Nanobody replacements against a Lactobacillus crispatus DUF5626 protein

The binder covers a patch of strands and adjoining loops on a DUF5626 domain-containing protein from Lactobacillus crispatus. This surface offers aromatic rings and exposed backbone, with charged side chains nearby. All structures and effects on binding described here are computed predictions, not laboratory measurements.

Target sequence: MKRTLILLTSAIMSVSSITLINEKSYPTEVIATTTWKKGMPKRLIGNWRHRPDTLEIRKNSVYVMPDNGAAVSKTKRIISRRIKRNQYQYKVFWREGGSYTGKITIKHTKKGMYAVFEGTSYKKMRN

Starting nanobody: DVQLVESGGGLVQPGGSLRLSCAYSGSFYRLLAMDWYRQAPGKERELVAGIKIGGTNYADSTNYADSVKGRFTISRDSAKNTVYLQMNSLKPEDTAVYYCNAVVLNRGALREYWGQGTQVTVSS

Backbone model:
Amino acid sequence: MKRTLILLTSAIMSVSSITLINEKSYPTEVIATTTWKKGMPKRLIGNWRHRPDTLEIRKNSVYVMPDNGAAVSKTKRIISRRIKRNQYQYKVFWREGGSYTGKITIKHTKKGMYAVFEGTSYKKMRN
Amino acid sequence: DVQLVESGGGLVQPGGSLRLSCAYSGSFYRLLAMDWYRQAPGKERELVAGIKIGGTNYADSTNYADSVKGRFTISRDSAKNTVYLQMNSLKPEDTAVYYCNAVVLNRGALREYWGQGTQVTVSS
């Protein structure tokens, strides 16, 4: 396929030099109504706790670190968008050309703020 | 680590059918998604079909490239650790190497893994 595929939208061009327009998380209709932004949303950035794991969210990474494990960052590029008041989609791209779209939901409870990531609720940590 | 082994490729006439299999094994915390990509000679690799694993209380969800909708079906047999791509009404344009891709949570990170590919040739 020619490089002309990377010219379909300017937002997609910032993702990868091998980005394909047939990505399962990039329908044209969604781009027209909801805009993907570079990186993870500021609201999600931080550390979130579900013992014995810590969900670490940064601008360009999402990582679940166990207390007795070593951290290894493998995320190359992330884009995100808000789909509801408390719900976000994020999309991870790898150098090898694959991608994955996930969701993170924020829940407010009397015990604190939680992020639901891949079925597990992580409590917002201070700092 | 995760290993992926594709099988079921081959030579088939236009209008014919094939079923691809991708068996997955290895250690990981959780399997999140399985996708089929294809790459024809001289072309970029493209997503063909994907299945997002829904977990214990949720159904899996599927997604397809427009060029294969209605002809290809992705499915999963979790008891056999295998994902299938049923390909019906095959066209010469479907000729490509088909690759299985897995996304897992592994050692605290989202990681992708690729199989080695299986050739599908649609020709008279």
């Amino acid at each position: 396929m020619k490089r002309t595929l990377i010219l379909l939208t300017s937002a997609i061009m910032s993702v990868s030099s091998i980005t394909l327009i047939n990505e399962k998380s990039y329908p044209t209709e969604v781009i027209a109504t909801t805009t993907w932004k570079k990186g993870m949303p500021k609201r999600l950035i931080g550390n979130w706790r579900h013992r014995p794991d810590t969900l670490e969210i940064r601008k360009n990474s999402v990582y679940v670190m166990p207390d007795n494990g070593a951290a290894v960052s493998k995320t190359k590029r992330i884009i995100s968008r808000r789909i509801k008041r408390n719900q976000y989609q994020y999309k991870v791209f790898w150098r090898e050309g694959g991608s994955y779209t996930g969701k993170i939901t924020i829940k407010h409870t009397k015990k604190g703020m939680y992020a639901v990531f891949e079925g597990t609720s992580y409590k917002k940590m201070r700092n | 680590d995760v290993q992926l082994v594709e099988s079921g490729g081959g030579l088939v006439q236009p209008g014919g059918s094939l079923r691809l299999s991708c068996a997955y094994s290895g250690s990981f915390y959780r399997l999140l998604a399985m996708d089929w990509y294809r790459q024809a000679p001289g072309k970029e690799r493209e997503l063909v079909a994907g299945i997002k694993i829904g977990g214990t209380n949720y159904a899996d969800s599927t997604n397809y490239a427009d060029s294969v909708k209605g002809r290809f079906t992705i499915s999963r047999d979790s008891a056999k650790n295998t994902v299938y791509l049923q390909m019906n009404s095959l066209k010469p344009e479907d000729t490509a190497v088909y690759y299985c891709n897995a996304v897992v949570l592994n050692r605290g990170a989202l990681r992708e893994y690729w199989g080695q590919g299986t050739q599908v040739t649609v020709s008279s």

Numbering runs sequentially along each chain and follows no antibody scheme. At the start, binder Leu32, Ala33, Lys52 and Val103 gather around target Tyr100, while binder Val103 and Glu112 meet target Trp94. Binder Gly108 forms a backbone hydrogen bond with target Val64, and binder Asp35 forms a salt bridge with target Lys24. Every replacement is in the binder, and each mutant is built from and compared with the incumbent, the best design so far.

1. R30Y+L105W: predicted affinity falls sharply, and the starting design remains the incumbent. Arg30 in CDR1 hydrogen-bonds to the backbone of target Glu118, and Leu105 in CDR3 grazes target Phe117 and Glu118. The mutant cannot be placed reliably, so a lost bond and crowding by tryptophan both remain possible causes.

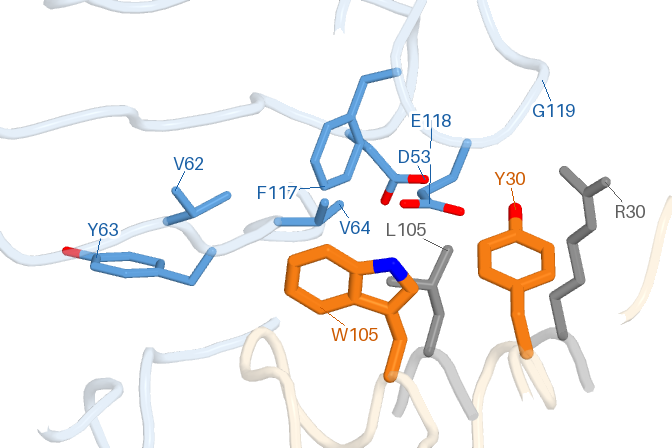
R30Y+L105W near target Phe117 and Glu118, with old side chains gray, new ones orange and target residues blue. In every panel, a dashed line is a polar contact in that particular model; only those that persist from model to model count as bonds in the text.

2. L32F+D35N+G108I+L110Y is predicted to impair binding severely and is dropped. Binder Leu32 and Leu110, which rest against target Tyr100 and Tyr90 respectively, become bulkier. The charge facing target Lys24 disappears, and the glycine bonded to target Val64 gains a branched side chain. No dependable arrangement emerges to separate these effects.

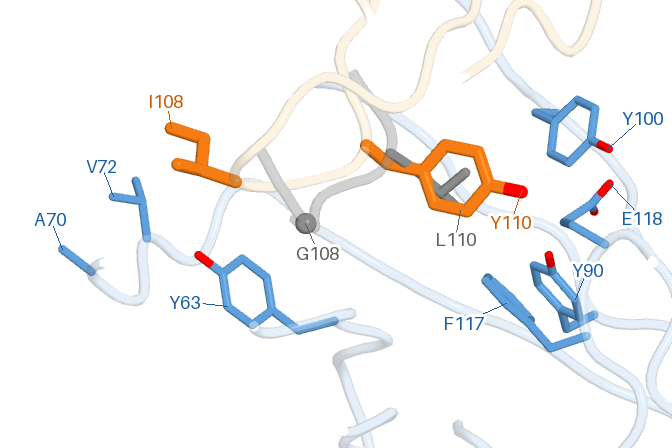
G108I and L110Y, overlaid on the earlier pose, near target Tyr63, Tyr90 and Tyr100.

3. With K52Y+R107L+G108I+R111F, predicted affinity is far lower, and the incumbent stands. Binder Lys52 normally bonds to the backbone of target Thr101, while Arg107 and Arg111 in CDR3 lie by target Val64 and Lys74. The mutant's placement is uncertain. It shares G108I with the previous mutant, which makes that replacement suspect without isolating it.

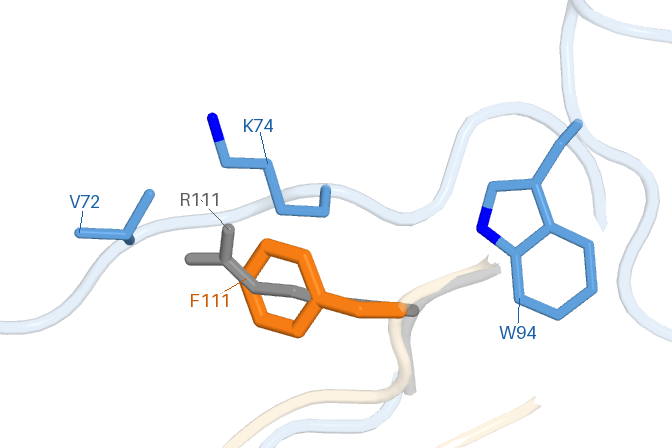
R111F, overlaid on the earlier pose, beside target Val72, Lys74 and Trp94.

4. L110K is predicted to destabilize the complex greatly and is discarded. The CDR3 leucine sits against target Tyr90, whereas the lysine mutant finds no convincing binding mode. A likely reason is that this aromatic surface suits a nonpolar side chain and offers little compensation for stripping water from a charge.

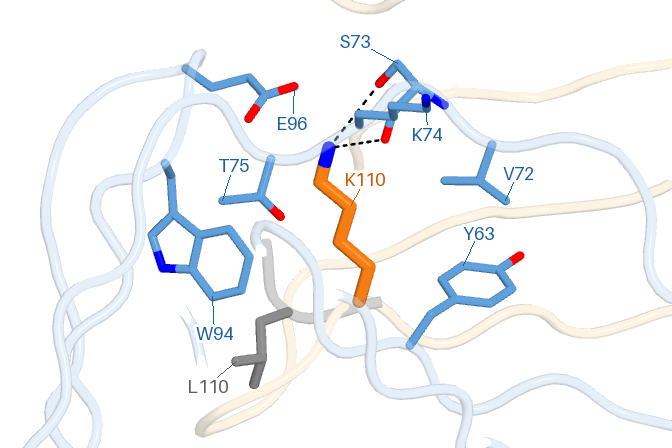
L110K with target Tyr63, Lys74, Trp94 and Glu96.

5. For R30L+L32G+G50F+G108V, predicted affinity falls steeply, leaving the incumbent unchanged. Two CDR1 side chains that meet target Glu118 are replaced, and bulk is added at binder Gly50, which has no lasting target contact, and at Gly108. Lost packing or a disturbed backbone bond to target Val64 could contribute, but the new contacts are unresolved.

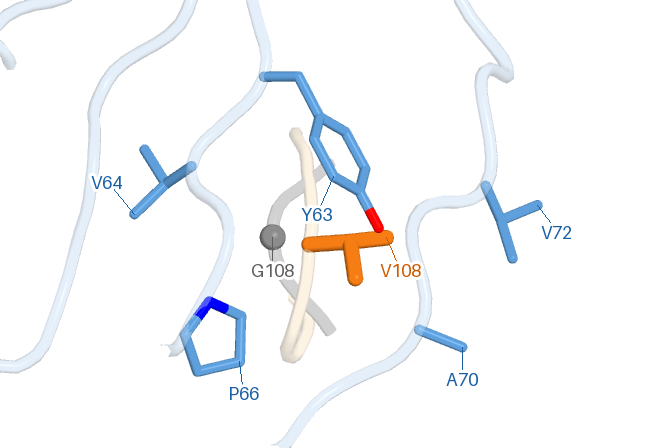
G108V, overlaid on the earlier pose, near target Tyr63, Val64 and Pro66.

6. With G55N+A109G+R111Q+E112Q, predicted affinity rises, and this mutant becomes the incumbent. Previously, binder Arg111 sits near target Lys74 and binder Glu112 near target Glu96, both pairings of like charge. Now Gln112 hydrogen-bonds to target Glu96 and the Gly97 backbone while staying against Trp94. Binder Gln111 and Gly109 make only light contact, and Asn55 makes none that persists. The binder shifts, bringing its Trp114 against target Gly97 and Gly98 and giving up the salt bridge to target Lys24. Relief of repulsion is a plausible explanation, though no single replacement can take the credit.

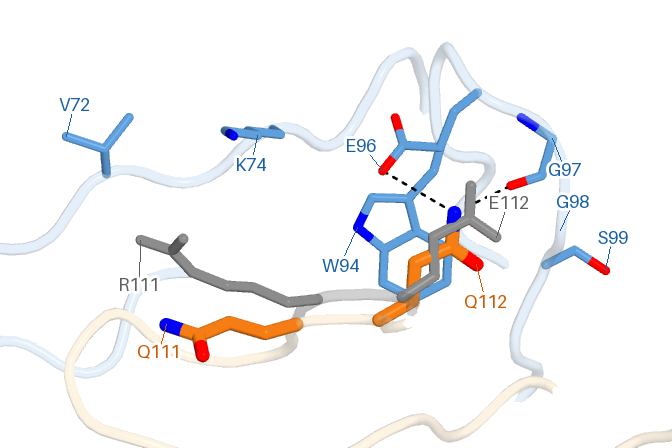
R111Q and E112Q among target Lys74, Trp94, Glu96 and Gly97.

7. N106L+Q111R is predicted to impair binding and is not kept. Before and after, binder position 106 only brushes target Val64, and position 111 only brushes target Trp94. These local contacts explain little, but the binder moves and its Leu110 loses contact with target Trp94, which may account for the decline.

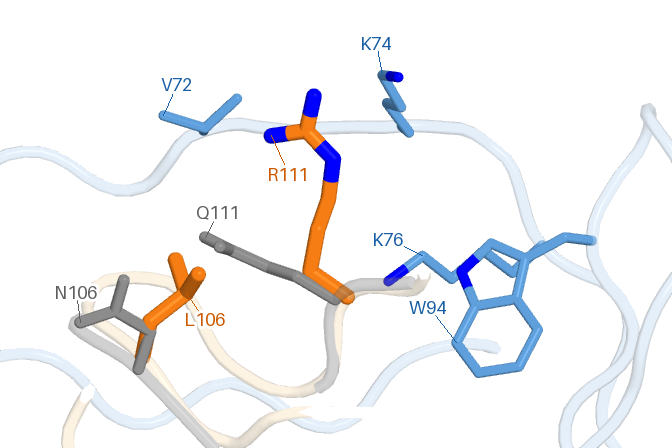
N106L+Q111R near target Val72, Lys74 and Trp94, with the old binder overlaid on the new pose.

8. K52F+L110E gives much lower predicted affinity, so the incumbent holds. Its Leu110 nestles among target Tyr90, Val92, Trp94, Tyr100 and Phe117, presumably poor surroundings for a carboxylate. Phenylalanine also lacks the amino group that binder Lys52 offers the target Thr101 backbone. The mutant yields no trustworthy structure of the complex.

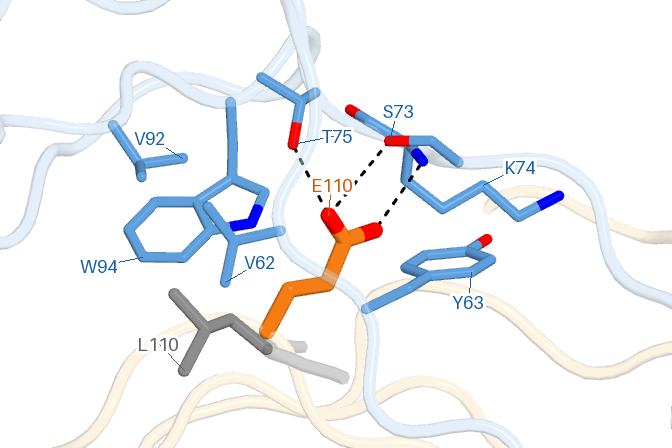
L110E with target Tyr63, Lys74, Val92 and Trp94.

9. G109H is predicted to destabilize the complex and is set aside. The CDR3 glycine only skims target Val64, whereas histidine leans on target Tyr63. Meanwhile, binder Leu110 loses target Tyr90 and Tyr100, so the new contact seems to cost more valuable packing next door.

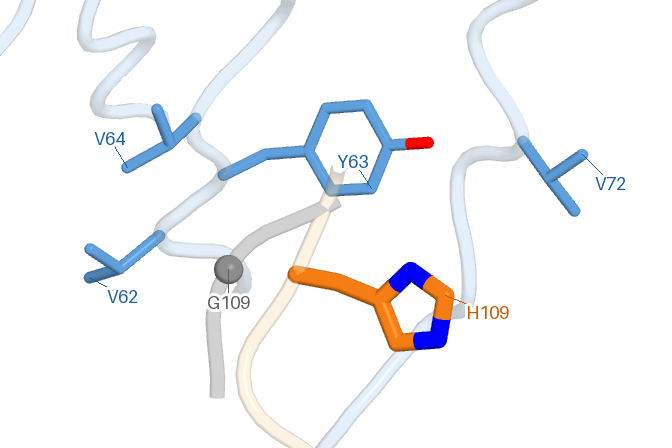
G109H beside target Val62, Tyr63, Val64 and Val72.

10. N55L is predicted to improve binding and is carried forward. Asparagine at this CDR2 position has no consistent partner, while leucine lies against target Gly119. It probably extends the interface by covering backbone that glycine leaves accessible.

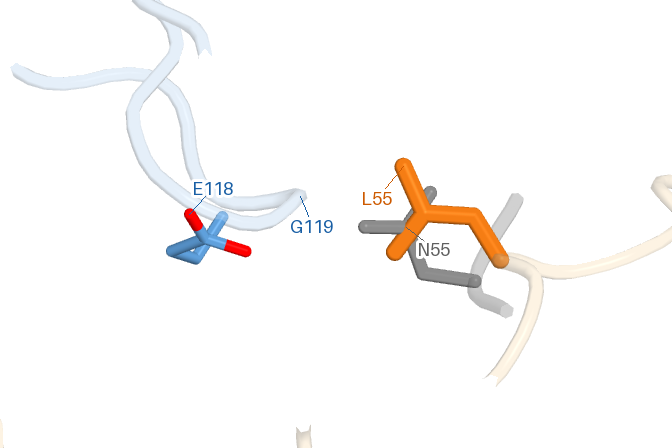
N55L beside target Glu118 and Gly119.

11. For Y29K+L32I+N106L+G109A, predicted affinity is far lower, and none of the replacements is retained. Binder Lys29 gains a salt bridge with target Asp53 and binder Ala109 meets target Tyr63, but Ile32 loses target Glu118 and Leu106 has no regular partner. In the shifted pose, binder Lys52 trades its packing against target Tyr100 and its bond to Thr101 for a hydrogen bond to Tyr100 and a salt bridge with Glu118. Binder Leu105 also leaves target Phe117. The added salt bridges apparently cannot offset these losses.

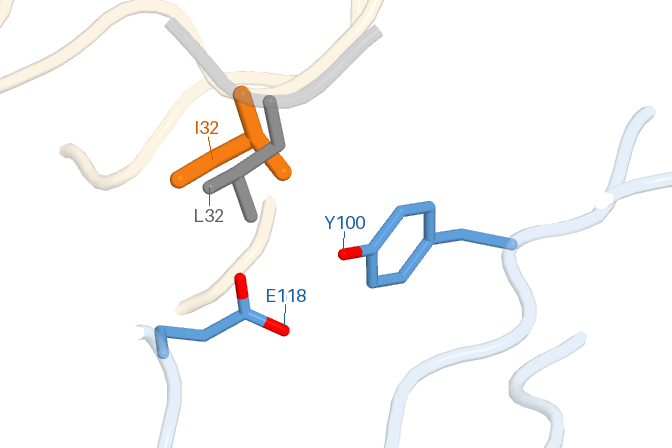
L32I beside target Tyr100 and Glu118.

12. R30T+R107S+G108R+L110Q is predicted to destabilize the complex severely, and the incumbent stays. The replaced residues bond to the backbones of target Glu118 and Val64, cover target Pro66 and occupy the aromatic cluster. The mutant has no well-defined position. Its result fits a need for a nonpolar residue at binder position 110, although the other replacements may contribute.

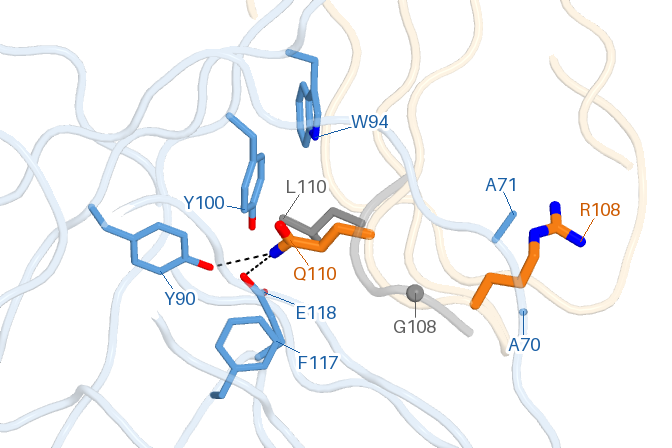
G108R and L110Q with target Tyr90, Trp94, Tyr100 and Phe117.

13. N106L+Q111R returns, now alongside Leu55, and predicted affinity is higher, making this the incumbent. Binder Arg111 rests against target Ser73, where glutamine only grazes target Trp94. Binder Leu106 has no persistent contact, and Leu105 loses target Phe117, but binder Arg107 gains a hydrogen bond to the backbone of target Gly69. Only position 55 distinguishes this sequence from mutant 7, so the pair's effect appears to depend on context, perhaps through how the loops settle.

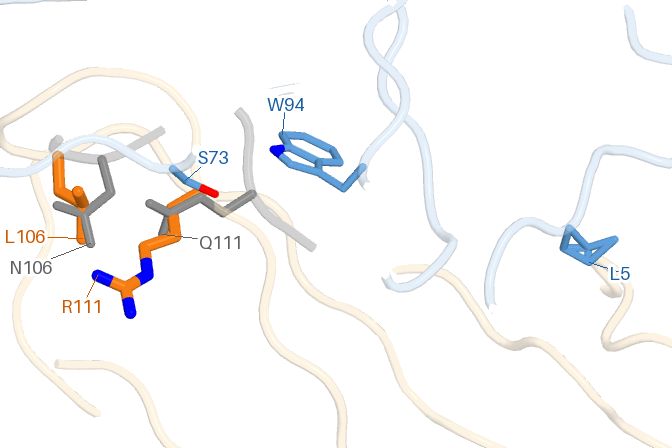
N106L+Q111R with target Ser73 and Trp94.

14. With R107M, predicted affinity falls sharply, so arginine is retained. Methionine preserves contact with target Pro66 but cannot reproduce the hydrogen bonds to target Asn68 and Gly69. The binder shifts, its Arg30 loses a salt bridge with target Glu118, and its Leu110 loses target Val92 and Trp94. The bonds from Arg107 therefore seem to hold the wider interface in register.

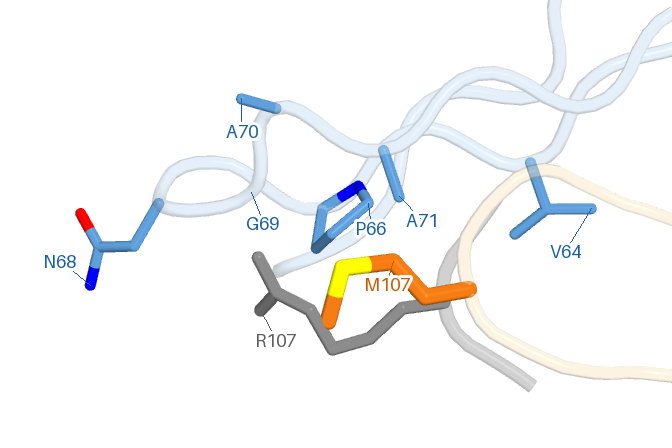
R107M near target Pro66, Asn68 and Gly69.

15. L55I+R107K+G109R+Q112R is predicted to impair binding greatly and is rejected. Binder Leu55 and Gly109 touch the target only lightly in the incumbent. Lysine at 107 may not match arginine's bonds to the target loop, and arginines at 109 and 112 may crowd the region around target Val64 and Trp94. Without a reliable placement, these remain conjectures.

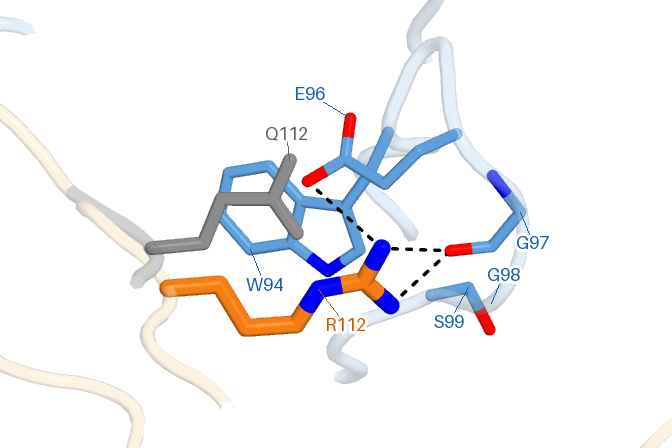
Q112R near target Trp94, Glu96 and Gly97.

The best design overall is mutant 13, whose predicted affinity is far higher than that of the start and whose interface is modelled with confidence. It carries G55L+N106L+A109G+E112Q, with position 111 restored to arginine.

Final nanobody: DVQLVESGGGLVQPGGSLRLSCAYSGSFYRLLAMDWYRQAPGKERELVAGIKIGLTNYADSTNYADSVKGRFTISRDSAKNTVYLQMNSLKPEDTAVYYCNAVVLLRGGLRQYWGQGTQVTVSS

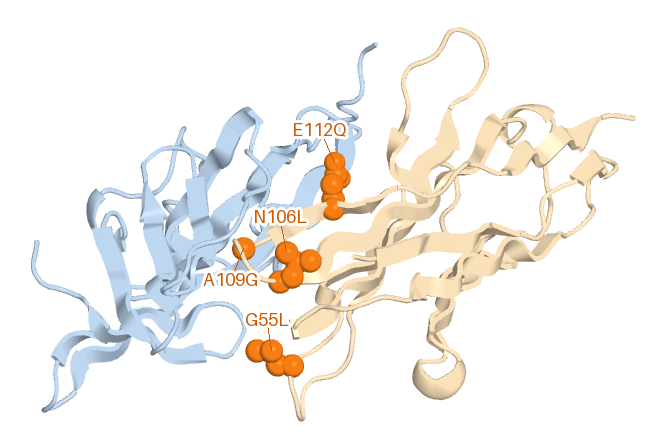
The final complex, with the target pale blue, the binder pale orange and side chains that differ from the start as orange spheres.

The predictions favor a binder with a nonpolar center: Leu110 among target Tyr90, Val92, Trp94, Tyr100 and Phe117, supported by binder Leu32, Ala33 and Val103 around target Tyr100. Around this, they favor directed polar contacts, from binder Arg107 to target Asn68 and Gly69, Lys52 to target Thr101, and Arg30 to target Glu118. Neutral Gln112 appears to suit the surface near target Glu96, and leucine is preferred to asparagine at binder position 55. Glycines at binder positions 108 and 109 accompany the best predictions, although Gly108, which bonds to target Val64, is never replaced alone. The predictions argue against charge at binder position 110, loss of hydrogen bonding at 107, and new peripheral contacts that pull the binder off the target's aromatic cluster.